# A nanobody against a Bacteroidota transcriptional regulator

The target is a transcriptional regulator from Bacteroidota, or possibly one domain of it. The site spans two helical stretches and their adjoining loops, with a hydrophobic patch bordered by charged and polar side chains.

Target sequence: MKAVFIIFNQAITNKVEKALELAQIKGFSKWNEMVGAGSNEGEPHLGTHVWPSLNSGIFTVLEDEKVKTLLNLIEQINNIAEAQGIHAFVWNIETMV

Starting nanobody (VHH), 122 residues: QVQLVESGGGLVQPGGSLRLSCAASGFTYPIIAFGWYRQAPGKQRELVARFVLYELRNYADSVKGRFTISGDNAKNTVYLQMNSLKPEDTAVYYCNAEVFTRDGGFGDDDYWGQGTQVTVSS

A model of the two together, with the target as the first chain:
């Protein structure tokens, strides 16, 4: 089993949720209205009048064989979306209840 | 112009086989998933099979072991091999293609063919 955390511009939430559906992910937790700033040329996502964008985060646990497909779908979103800041992080789960 | 063209439907006896094809053309974005759906008279359209990134296959429980989705990435074409057909498989079968578009919108970006009739009867 792997844990996957995806952080992304809130504006592309529907695309990320479609990727989860296509990867046959059973359930996830989502955080909305997250603030953040990239270390590169991307604009900050602070939810202010000047910088109105916000991020969302999704955490899910899935079988190893589905991780590759999910990451490939996220890559497809990244290739198409002009908004910056979609990233996926994957960990092994040592123990869960 | 985006187009999905199904072929291969027809009349077949119970226990027979058919192979459906769906050719996609005119897409300006990569197709991330193909799907086959079916709708019998008086029923809601249901997912039969889905093929994600030419990697991950998913099937409705009612067709597992009998139907196989496959595809040719180079031709933007997906197939549905239907074996051991039953009268309850009688329906119009629709091809579906899903894409991610550049605009960042919140709607589904999916496309549908016109459908092909499959009739399983003596």

Numbering runs sequentially along each chain rather than following an antibody scheme. All structures and binding effects here are computed, and none has been tested at the bench.

At the outset, the binder's Ile32 and Val52 lie against target Leu22 and Leu73, while its Phe100 reaches Lys15, Lys18, Gln76 and Ile77. Each step edits the baseline, the best design so far, and is compared with it.

## The hydrophobic patch

Carrying p.Val52Phe in CDR2, the binder is predicted to underperform the baseline by a wide margin. Val52 nestles among target Leu22, Thr69 and Leu73, whereas the phenylalanine variant cannot be placed reliably. An aromatic ring is probably too much for the space valine fills.

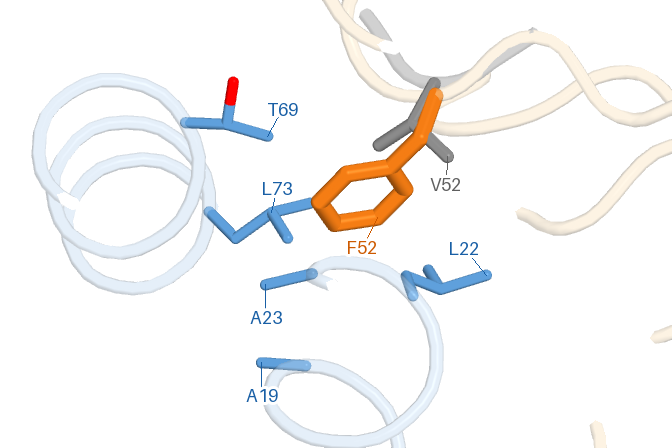
The p.Val52Phe variant laid onto the earlier pose, with the old side chain gray, the new one orange and target residues, including Leu22, Thr69 and Leu73, blue. Dashes in these pictures mark polar contacts in a single prediction; a bond that most other predictions lack is treated as absent in the text.

Against the target, p.Val52Leu makes for a worse binder in the prediction. Leucine still touches target Leu22 and Leu73 but loses Thr69. Nearby, binder Ile32 leaves Leu73, Ala33 leaves Leu22, and Arg50 loses its salt bridge to Glu21. A new bridge from binder Asp109 to Lys15 does not compensate. The longer side chain seems to unseat its neighbours.

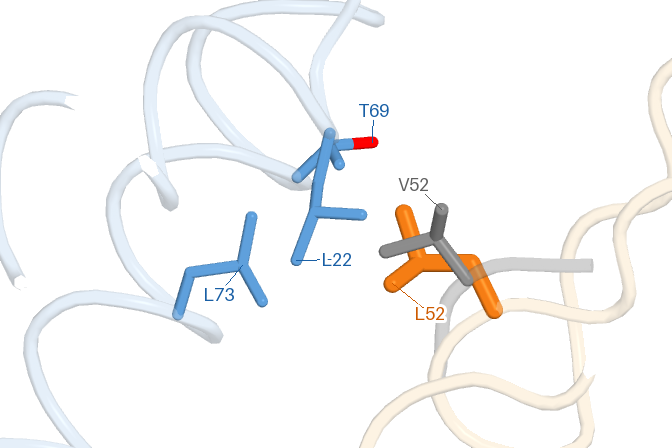
The p.Val52Leu edit beside target Leu22, Thr69 and Leu73.

The p.Ile32Leu/p.Phe100His/p.Gly104Asp combination sharply reduces predicted affinity, and no dependable complex emerges. Ile32 in CDR1 had covered target Leu22, Leu73 and Gln76, while Gly104 in CDR3 only grazed Lys15. Altered branching at position 32 or a smaller, more polar ring at 100 could spoil the packing, but the effects cannot be separated.

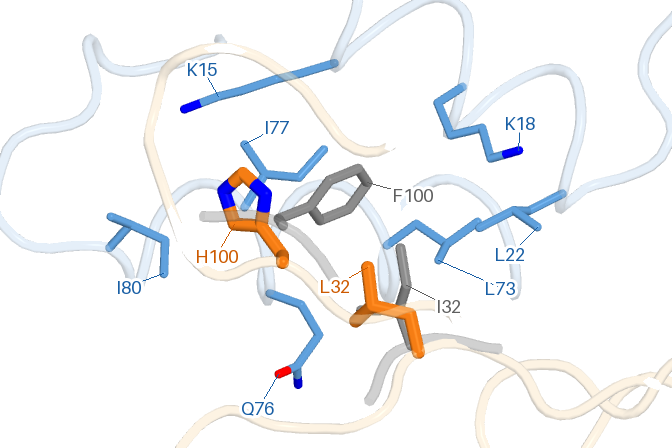
The p.Ile32Leu and p.Phe100His edits with target Lys15, Lys18, Leu22, Leu73, Gln76 and Ile77.

## CDR3 along Lys15 and Lys18

With p.Asp108Ser, the binder is expected to bind more tightly, and this becomes the baseline. Asp108 had no stable partner on the target, but serine rests against Lys18. Binder Phe100 also reaches Leu73, and Thr101 and Asp103 gain hydrogen bonds to Lys15. Removing an acid near lysines might look costly, yet the small neutral residue apparently lets the loop settle closer.

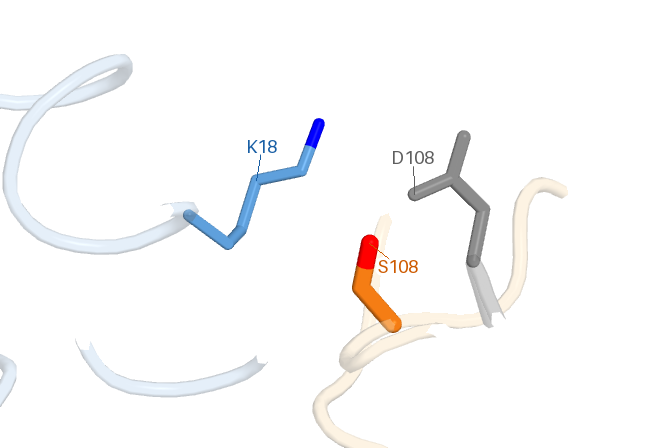
The p.Asp108Ser edit next to target Lys18.

The p.Gly104Leu/p.Phe106Thr/p.Asp110Glu variant is a stronger predicted binder than the baseline, and all three edits are carried forward. Phe106 had by now only brushed target Asn14, whereas Thr106 makes a backbone hydrogen bond to Lys15. Leu104 skims Ala11, Ile12 and Gln84 as well as Lys15, and position 110 still has no lasting contact. The recently gained Phe100–Leu73 contact and Thr101 hydrogen bond are lost. A better-seated loop is plausible, though no single edit can take the credit.

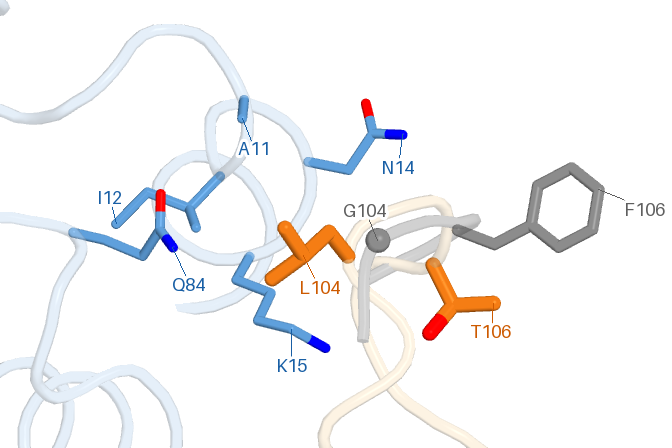
The p.Gly104Leu and p.Phe106Thr edits near target Ala11, Ile12, Asn14, Lys15 and Gln84.

## The polar rim and neighbouring loops

For p.Glu55Gln/p.Asn58Asp, the computed effect on complex formation is about nil, so the baseline stands. In CDR2, Gln55 keeps glutamate's hydrogen bonds to target Thr69 and Asn72, and Asp58 lies against Gln24 as asparagine did. Shape and hydrogen bonding seem to matter more here than charge.

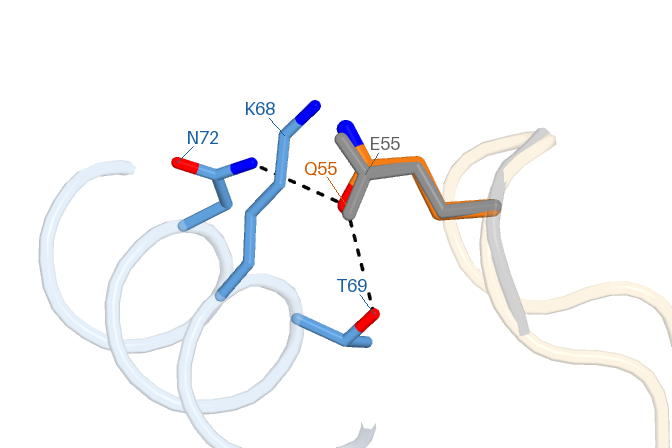
The p.Glu55Gln edit with target Lys68, Thr69 and Asn72.

Bearing p.Arg57Tyr/p.Gly107Leu, the binder is predicted to fall far short of the baseline. Arg57's backbone hydrogen bond to target Gln24 gives way to a glancing touch, and Leu107 loses glycine's light contact with Asn14, Lys15 and Lys18. Binder Gly105 also loses its backbone bond to Asn14, and Ser108 leaves Lys18. New contacts from Leu104 to Ile12 and a Glu110–Lys18 salt bridge do not make up for this. CDR3 may need glycine's flexibility, but either edit could be responsible.

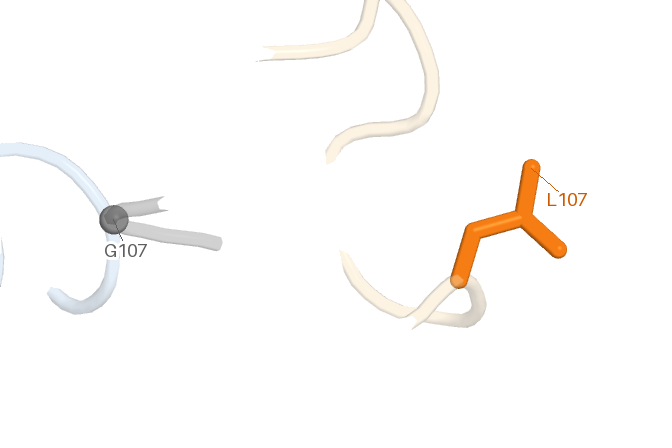
The p.Gly107Leu edit, with the old binder laid onto the new pose and no target residue close enough to draw.

Against the target, p.Leu53Ile/p.Asn58Lys/p.Phe100Met is modelled as a much worse binder. Ile53 in CDR2 keeps target Asn72 but trades Leu73 for Gln76. Met100 retains Lys15, Ile77 and Ile80 while losing the ring's contacts with Lys18 and Gln76. Lys58 still meets Gln24, but the backbone bond from binder Arg57 disappears. Thinner packing probably outweighs a new salt bridge from binder Glu55 to Lys68.

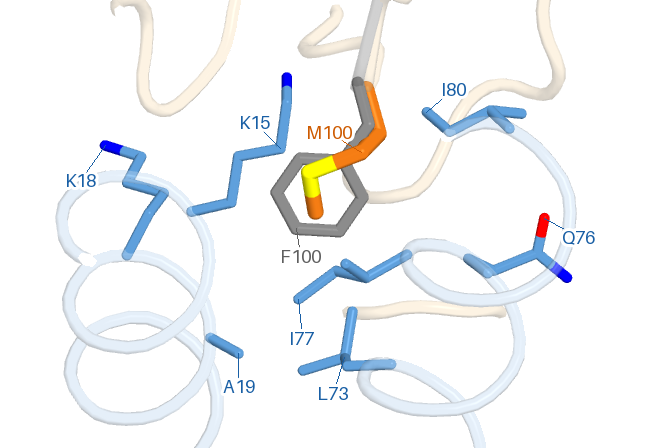
The p.Phe100Met edit among target Lys15, Lys18, Gln76, Ile77 and Ile80.

The p.Val52Ser/p.Asn58Leu/p.Glu98Ser substitutions greatly reduce predicted affinity, leaving the binding pose uncertain. Together they put a hydroxyl against the target's leucines, set a greasy side chain by Gln24, and remove the acid that paired binder position 98 with Lys18. Any of these might contribute.

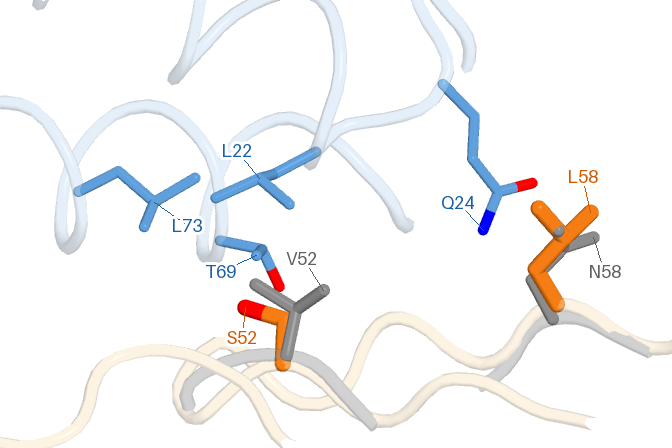
The p.Val52Ser and p.Asn58Leu edits laid onto the earlier pose, with target Leu22, Gln24, Thr69 and Leu73.

With p.Asn58Asp alone, the binder is expected to bind about as tightly, and the baseline is unchanged. Aspartate has nearly the shape of asparagine and keeps the contact with target Gln24.

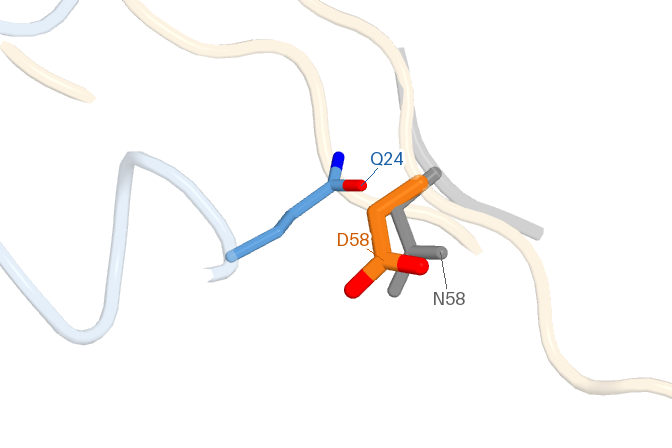
The p.Asn58Asp edit against target Gln24.

## The leucine patch and the Ile80 edge

The p.Ile32Leu/p.Val52Asp variant is predicted to be far weaker than the baseline and has no convincing pose. Both original residues contact target Leu22 and Leu73. Burying a carboxylate there should be expensive, although p.Ile32Leu, again untested alone, may share the blame.

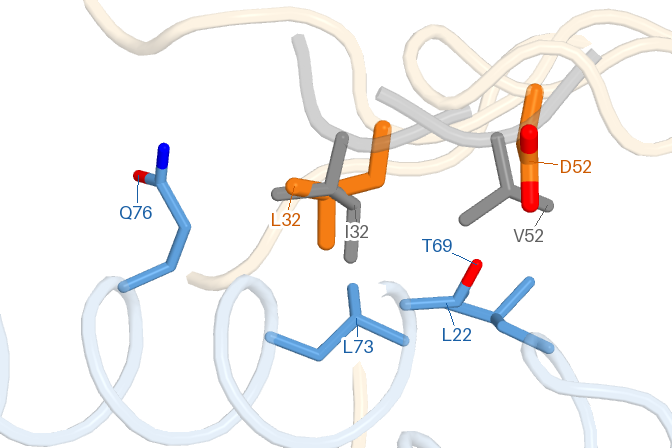
The p.Ile32Leu and p.Val52Asp edits with target Leu22, Thr69, Leu73 and Gln76.

For p.Asn58Asp/p.Arg102Asp, the computed consequence is a gain in binding, and both edits enter the baseline. Asp58 stays against target Gln24 and was neutral alone, which points to position 102 in CDR3. The local contacts do not explain it: arginine's hydrogen bond to the Ile80 backbone goes, and aspartate sits near the like-charged Glu82. Binder Tyr29 also leaves Ile80. However, Leu104 now lies firmly against Ile12, Glu82 and Ala83, so the benefit may come from repositioning the loop tip.

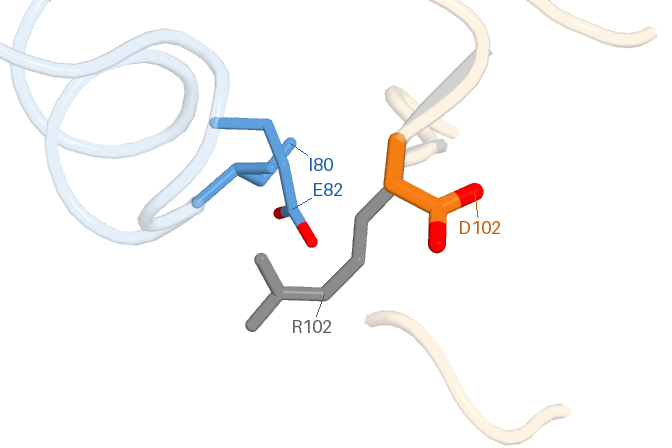
The p.Arg102Asp edit near target Ile80 and Glu82.

## Between the helices

Carrying p.Phe100Glu/p.Asp102Arg, the binder is predicted to trail the baseline badly, with no reliable placement. The design with Asp58 and Arg102 was previously modelled in a stable arrangement, so Glu100 is the likely cause. Even with target Lys15 and Lys18 nearby, an acid appears unable to replace a ring that covers those side chains and Ile77.

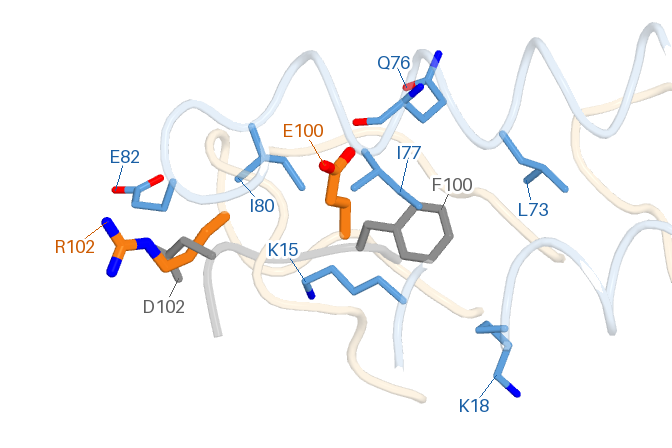
The p.Phe100Glu/p.Asp102Arg variant laid onto the earlier pose, with target Lys15, Lys18, Gln76, Ile77, Ile80 and Glu82.

Against the target, p.Leu56Pro/p.Phe100Thr makes for a far poorer predicted binder, whose orientation is unresolved. Leu56 had contacted target Ala23, Gln24 and Thr69. Proline could distort CDR2, and threonine is probably too small to stand in for the ring.

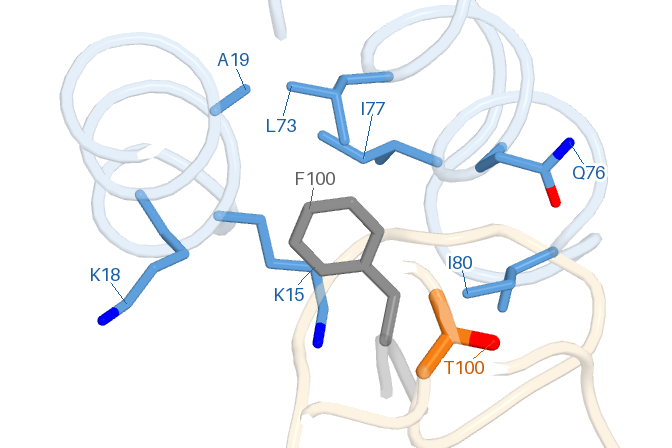
The p.Phe100Thr edit laid onto the earlier pose, with target Lys15, Lys18, Gln76 and Ile77.

The p.Pro30Thr/p.Asp58Arg/p.Phe100Tyr combination lowers predicted affinity steeply, again without a trustworthy pose. Pro30 only grazed target Gln76 but may stiffen CDR1, and position 58 reverses charge where it had met Gln24. Tyrosine keeps the ring while adding a hydroxyl that may not fit, though its own effect is unknown.

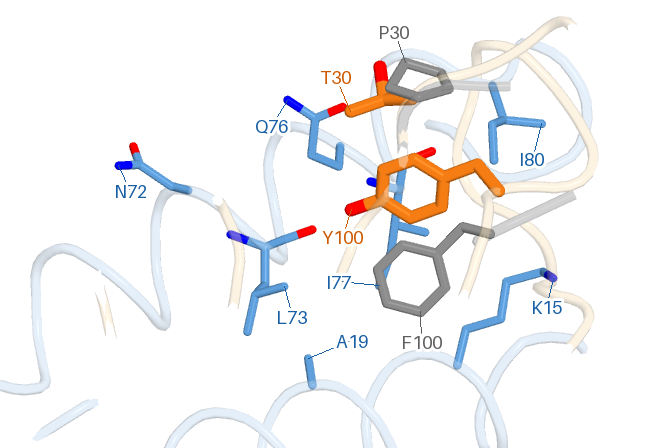
The p.Pro30Thr and p.Phe100Tyr edits laid onto the earlier pose, with target Lys15, Asn72, Leu73, Gln76 and Ile77.

With p.Val52Leu on this baseline, the binder is expected to bind much less tightly. Valine still sits among target Leu22, Thr69 and Leu73, and this time the leucine variant yields no credible complex. The intervening edits evidently have not made room for it.

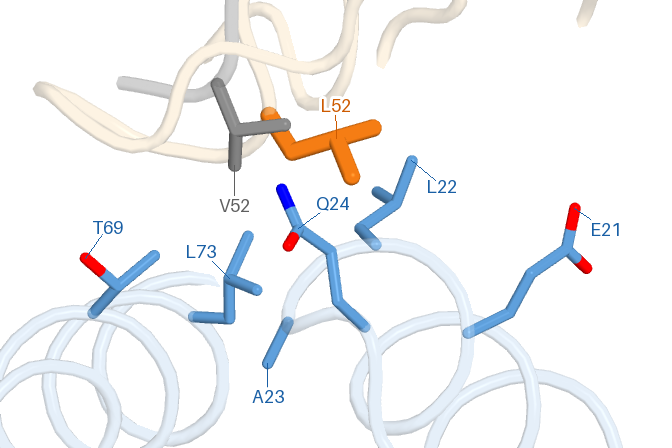
The p.Val52Leu variant laid onto the earlier pose, with target Leu22, Ala23, Thr69 and Leu73.

## What the target asks of a binder

The best design carries p.Asn58Asp/p.Arg102Asp/p.Gly104Leu/p.Phe106Thr/p.Asp108Ser/p.Asp110Glu. It is predicted to bind far better than the starting nanobody, through a confidently modelled interface.

Final sequence: QVQLVESGGGLVQPGGSLRLSCAASGFTYPIIAFGWYRQAPGKQRELVARFVLYELRDYADSVKGRFTISGDNAKNTVYLQMNSLKPEDTAVYYCNAEVFTDDLGTGSDEYWGQGTQVTVSS

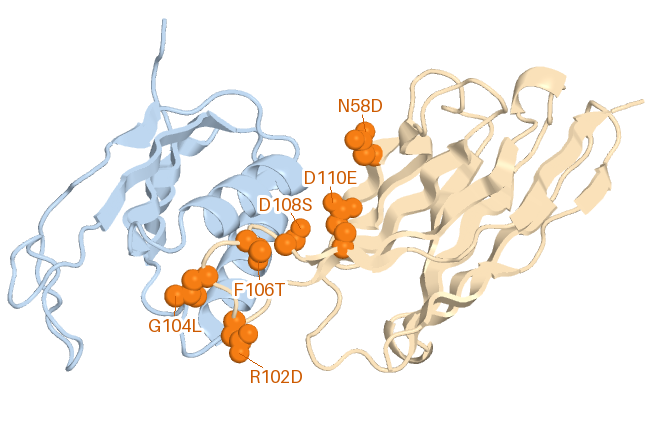
The whole final complex, with the target pale blue, the binder pale orange and side chains that differ from the start as orange spheres.

The predictions favor closely fitted hydrophobic side chains over target Leu22 and Leu73, supplied by binder Ile32, Ala33, Val52 and Leu53, with Leu56 alongside. Position 52 favors valine: larger residues fare worse alone, and polar ones do so in combination. Phe100 bridges the helices, and every variant replacing it is predicted weaker, although each carries other edits.

At the rim, the models favor a hydrogen-bonding side chain at binder position 55 for target Thr69 and Asn72, Arg57's backbone bond to Gln24, and asparagine or aspartate at 58. In CDR3, the favored design keeps Glu98 paired with Lys18, a small neutral Ser108, and backbone bonds to Asn14 and Lys15, with Asp102 and a hydrophobic Leu104 that reaches Ile12 and Ala83. The predictions argue against bulk or charge on the leucine patch, against replacing the ring at 100 and, less certainly, Gly107, and against trading close packing for an extra salt bridge.